Designing a minibinder against a CHCC-type zinc finger domain

A tyrosine, set between a proline and a cysteine in a short loop, is the landmark of this site on a zinc finger CHCC-type domain-containing protein. Facing it is a helical minibinder of 75 residues.

Target: MADHNVPYFQNDLGYKVIEIGVKEFMCVGATKPFDHPHIFIDMGAAEEKICPYCSTLYRYNHLLPRDQTNPAGCRYYADGLL

Starting binder: SSKSEEDRFFEKLAEASDLPPETLKAIAYNIALIVKRNPDVKENVDKTMEELADHFRKNPEALEEFKNYILKLIS

The tyrosine is the target's Y53, and the binder meets the site mainly through its second and third helices. All structures and changes in binding here come from computation, not laboratory measurement. Every mutation is in the binder, and each design is compared with the reference, the best design so far.

1. L33, in helix 2, rests against the target's G14. How does L33->A look for predicted binding? Very poor; it deteriorates sharply. Alanine makes no lasting contact, and the binder's N44 loses its hydrogen bond to the target's S55. Removing this much bulk may let the helices settle differently.

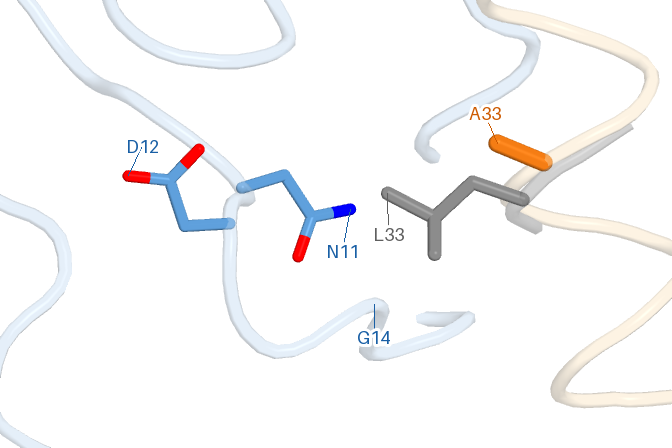
L33->A near the target's N11, D12 and G14, with the old side chain gray, the new one orange and the target blue. These views use one predicted model apiece and draw its polar contacts as dashes; only those that persist from model to model count as bonds in the text.

2. T48, in helix 3, hydrogen-bonds to the backbone of the target's P52. Verdict on T48->L? Highly detrimental to predicted binding. The binder can no longer be placed reliably. Leucine cannot make that side-chain bond and may be too bulky here.

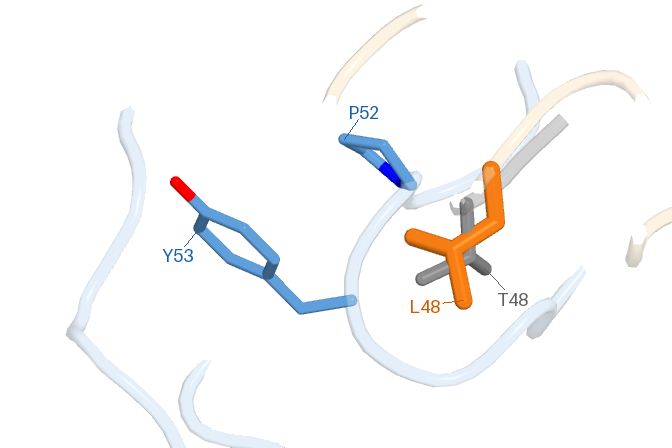
T48->L, overlaid on the reference pose, with the target's P52 and Y53.

3. N30, N38 and T48 all hydrogen-bond to target backbone, while I34 touches the target's G14, C54 and S55. Is predicted binding stronger or weaker with N30->Y/I34->V/N38->Y/T48->D? Much weaker, with no dependable arrangement of the complex. Replacing two bonded asparagines with large rings is a plausible cause, but no single mutation can be blamed.

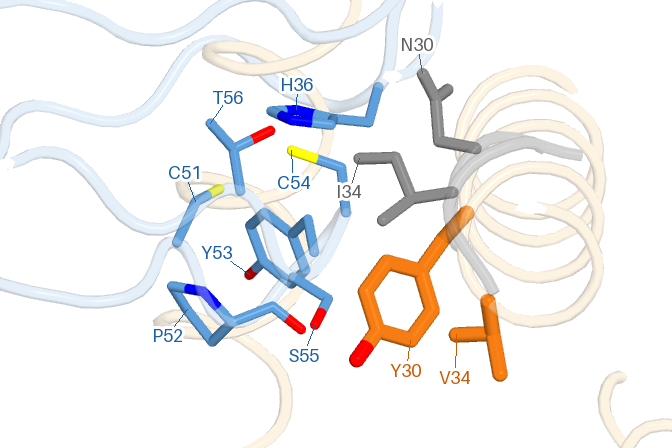
N30->Y/I34->V, overlaid on the reference pose, near the target's H36, Y53, C54 and S55.

4. I34, in helix 2, sits against the target's G14, C54 and S55. How does I34->N stack up against the reference? Ahead of it in predicted binding, so it becomes the reference. Asparagine hydrogen-bonds to the backbone of the target's C54, and the binder's R37 shifts its bond from the target's L13 to D12. An amide probably suits this exposed backbone better than a hydrocarbon does.

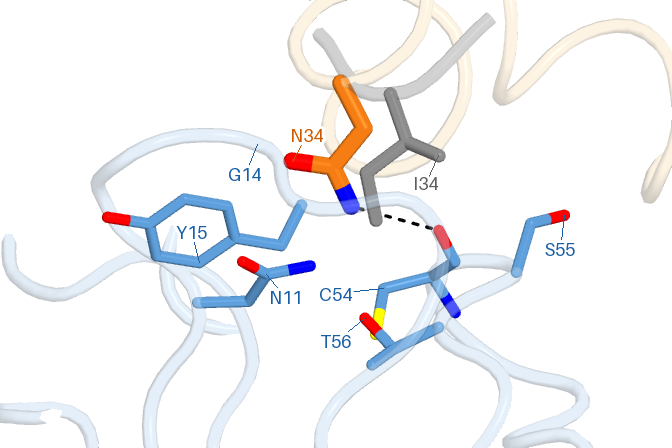
I34->N with the target's G14, C54 and S55.

5. N34 now bonds to the target's C54, and N44, in helix 3, to the backbone of the target's K16 and S55. Does N34->K/N44->L compromise binding? Yes, severely, in the prediction, which finds no trustworthy placement. Both amides go at once, and leucine offers nothing to replace the side-chain bonds of N44.

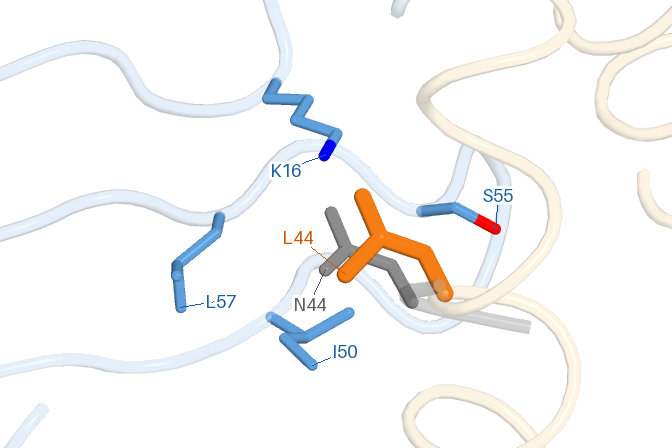
N44->L with the target's K16, I50, S55 and L57.

6. D40, at the start of helix 3, only grazes the target's K16. How would D40->E change the interaction? It is predicted to weaken it. Glutamate keeps the charge and the same faint touch, so the contacts do not explain the loss.

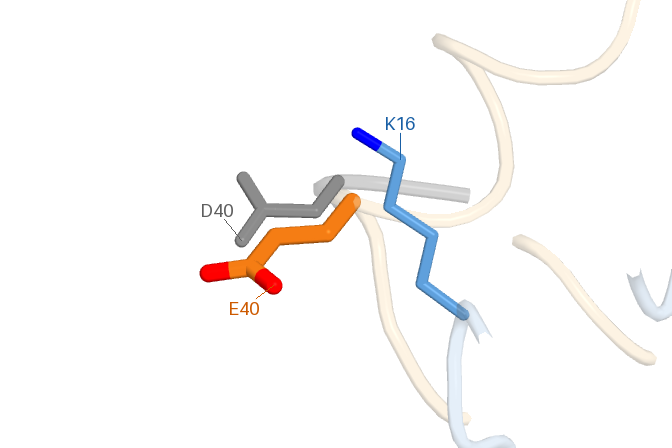
D40->E beside the target's K16.

7. N34 holds the backbone of the target's C54, and L52, in helix 3, leans on the target's P52. How does N34->K/L52->F look? Poor; predicted binding declines. Lysine bonds to the backbone of the target's N11 and G29 instead, and phenylalanine hardly reaches the proline. Since lysine can still dock, N44->L looks the likelier cause of the collapse in design 5.

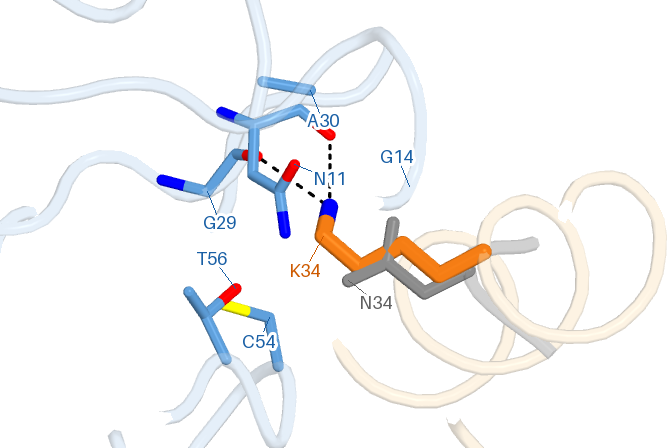
N34->K with the target's N11, G14, G29 and C54.

8. In helix 2, A26 touches the target's H36, while R37 bonds to the backbone of the target's D12 and lies against G14. Verdict on A26->G/R37->W? Very detrimental to predicted binding, and the docking becomes uncertain. Glycine may loosen the helix, and tryptophan may fit badly where a flexible chain lay; their effects cannot be separated.

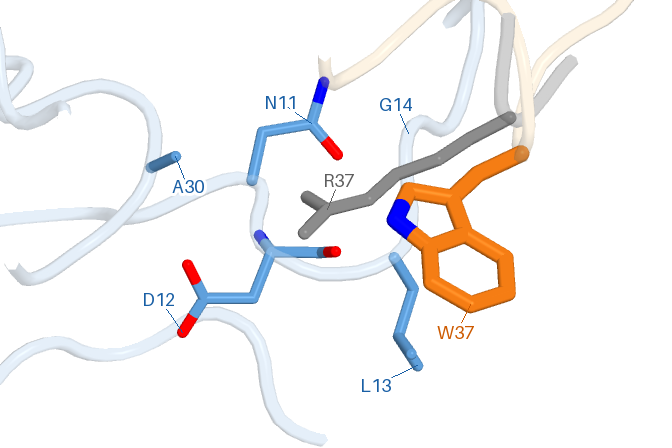
R37->W, overlaid on the reference pose, near the target's D12, L13 and G14.

9. L19, in a loop, brushes the target's Y53, and I27, in helix 2, presses against it. Stronger or weaker with L19->N/I27->M? Weaker, by prediction. Asparagine loses touch, while methionine reaches both P52 and Y53 of the target. The binder's T23, A26 and N30 each lose a contact, suggesting that helix 2 shifts.

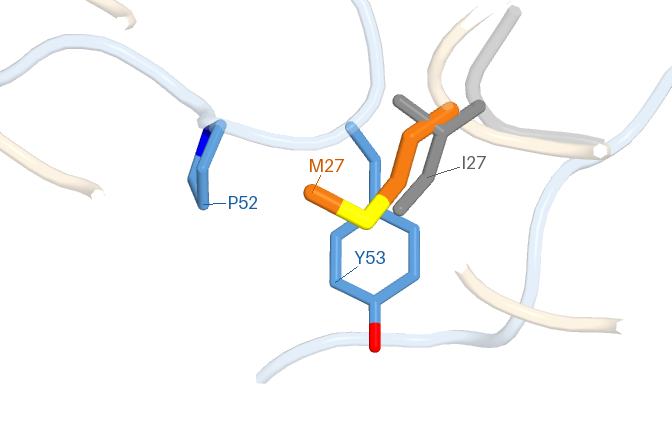
I27->M with the target's P52 and Y53.

10. A26 lies against the target's H36. How does A26->I compare with the reference? It falls behind in predicted binding. Isoleucine meets the target's P37 and Y53 instead, and the binder's T23 loses its contact with P37. The larger side chain may displace its neighbor.

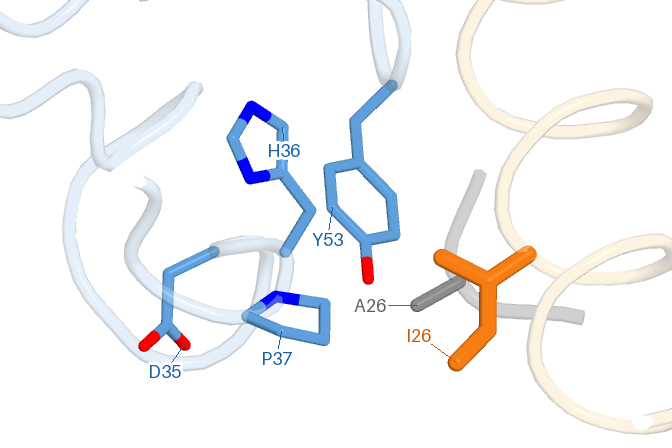
A26->I with the target's H36, P37 and Y53.

11. L19 and I27 border the target's Y53, R37 bonds to its D12, and V41 touches its K16. Does L19->F/I27->V/R37->W/V41->P compromise binding? Yes, heavily, in the model, leaving no credible complex. Proline probably disturbs helix 3, and R37->W again accompanies a large loss, though it is never tested alone.

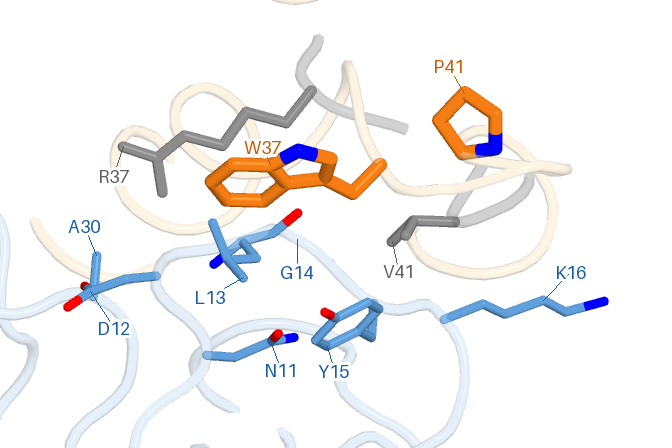
R37->W/V41->P, overlaid on the reference pose, near the target's D12, G14 and K16.

12. I27 touches the target's Y53, and D40 grazes its K16. T48 now hydrogen-bonds to the target's S55, and E51 forms a salt bridge with its K49. What would I27->L/D40->Y/T48->L/E51->Y do to the interaction? It is expected to weaken it greatly, and no placement is convincing. T48->L, damaging alone in design 2, may be enough to explain this.

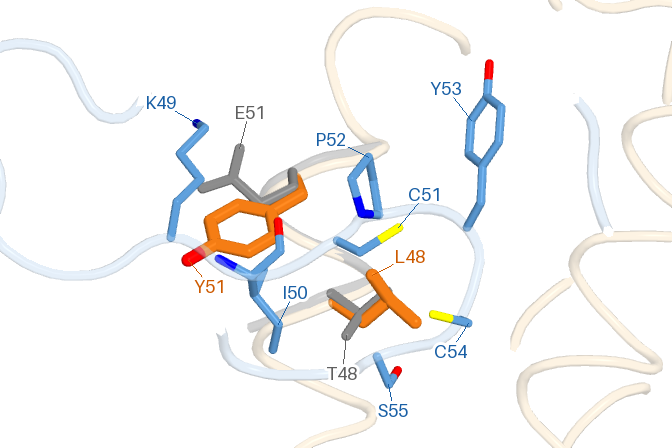
T48->L/E51->Y, overlaid on the reference pose, near the target's K49, P52 and S55.

13. L33 skims the target's A30 and F34, R37 bonds to its D12, D40 grazes its K16, and T48 contacts its P52 and S55. How does L33->M/R37->K/D40->E/T48->A look? Promising: predicted binding improves, and all four are carried into the new reference. Methionine settles against the target's F34, and lysine keeps the D12 bond while lying along the target's D12, L13 and G14. Glutamate meets the target's K16 more fully, and alanine fits against its S55. Credit belongs to the group, but alanine's presence suggests that leucine's trouble at position 48 is size rather than the missing hydroxyl.

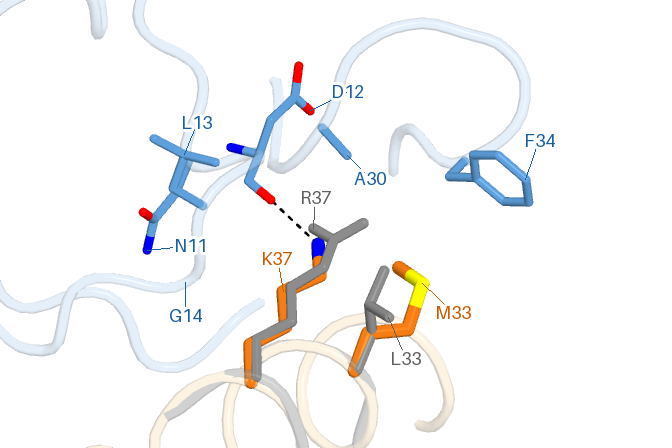
L33->M/R37->K with the target's D12, L13, G14 and F34.

14. N34 touches the target's G14 and bonds to the backbone of its C54. Verdict on N34->S? Strongly detrimental to predicted binding, with the binder's position left in doubt. Serine is polar, but probably too short to make that bond or fill the space as isoleucine and lysine can.

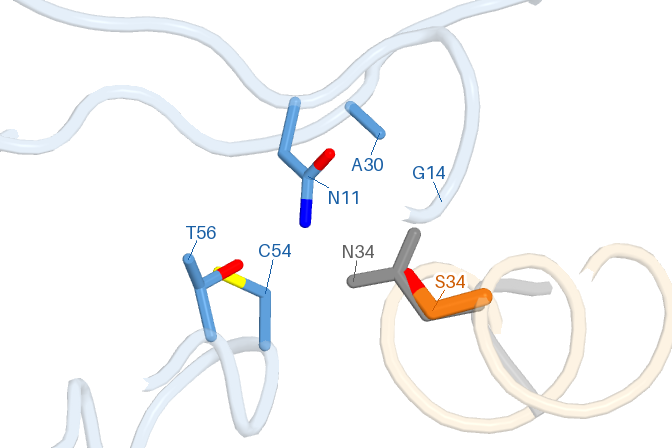
N34->S with the target's N11, G14 and C54.

15. I27 rests on the target's Y53, and V41, in helix 3, on its K16. Stronger or weaker with I27->S/V41->E? Far weaker in the prediction, with no reliable docking. Glutamate near a lysine might seem attractive, but both mutations remove nonpolar surface, and either could be responsible.

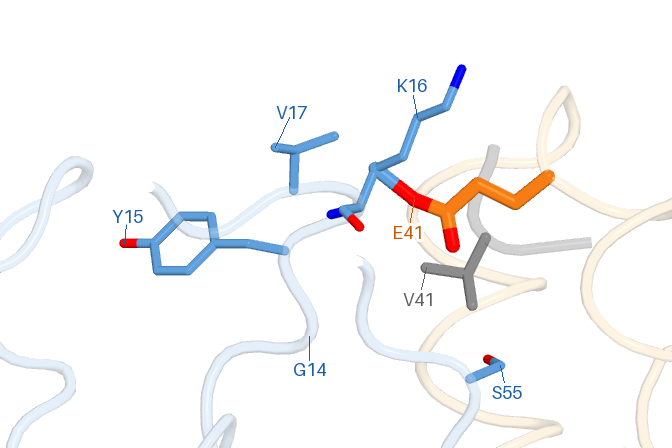
V41->E with the target's Y15, K16 and S55.

16. A26 touches the target's H36, and K47, in helix 3, lies against its I50. How does A26->I/K47->L stack up against the reference? Ahead in predicted binding, so both are kept. Isoleucine stays on H36 this time, and leucine gives I50 a fully nonpolar partner. A26->I alone lost ground in design 10, so the gain may come from K47->L or from the intervening mutations making isoleucine a better fit.

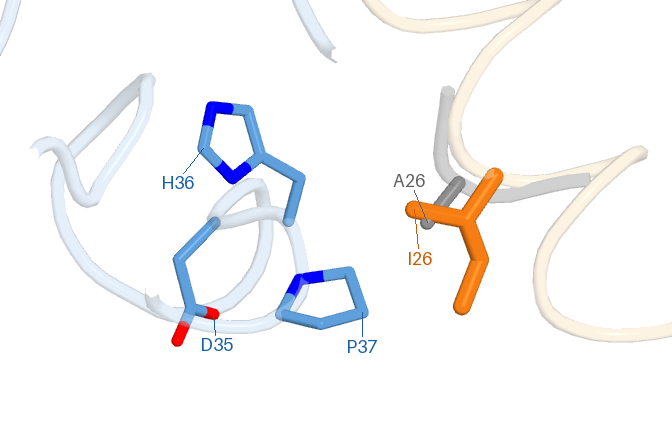
A26->I with the target's D35, H36 and P37.

Design 16 is the best overall, with far better predicted binding than the start and a confidently modelled interface. It carries A26->I/L33->M/I34->N/R37->K/D40->E/K47->L/T48->A.

Final binder: SSKSEEDRFFEKLAEASDLPPETLKIIAYNIAMNVKKNPEVKENVDLAMEELADHFRKNPEALEEFKNYILKLIS

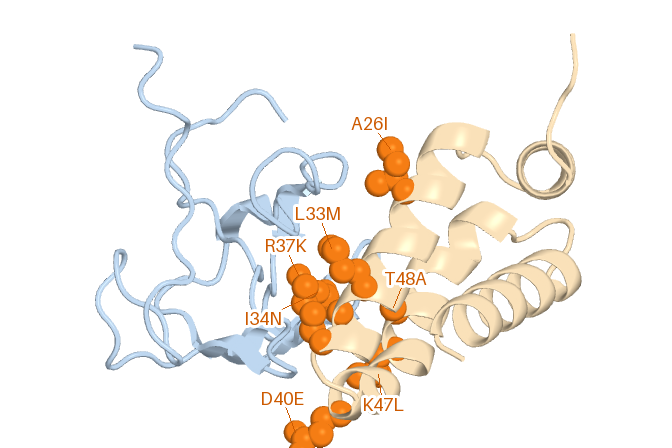
The final complex, with the target pale blue, the binder pale orange and side chains that differ from the start as orange spheres.

So what does this target want? The predictions favor hydrogen bonds to its exposed backbone: from the binder's N34 to C54, N44 to K16 and S55, N38 to G14, and K37 to D12. Of these, only N34 has its benefit shown by single mutations. Around them, the favored design sets nonpolar side chains against the target: I26 on H36, I27 and L52 on Y53, V41 on K16, and L47 on I50. The binder's N30 nestles against the target's H36 and C54, and its E43 and E51 form salt bridges with the target's K16 and K49.

The predictions also favor a small residue at binder position 48 and a long nonpolar one at 33. They argue against leucine at 48, alanine at 33 and serine at 34. Less certainly, since these come only in combinations, they disfavor large rings in place of the backbone-bonding residues, leucine at 44, and glycine or proline in the contacting helices.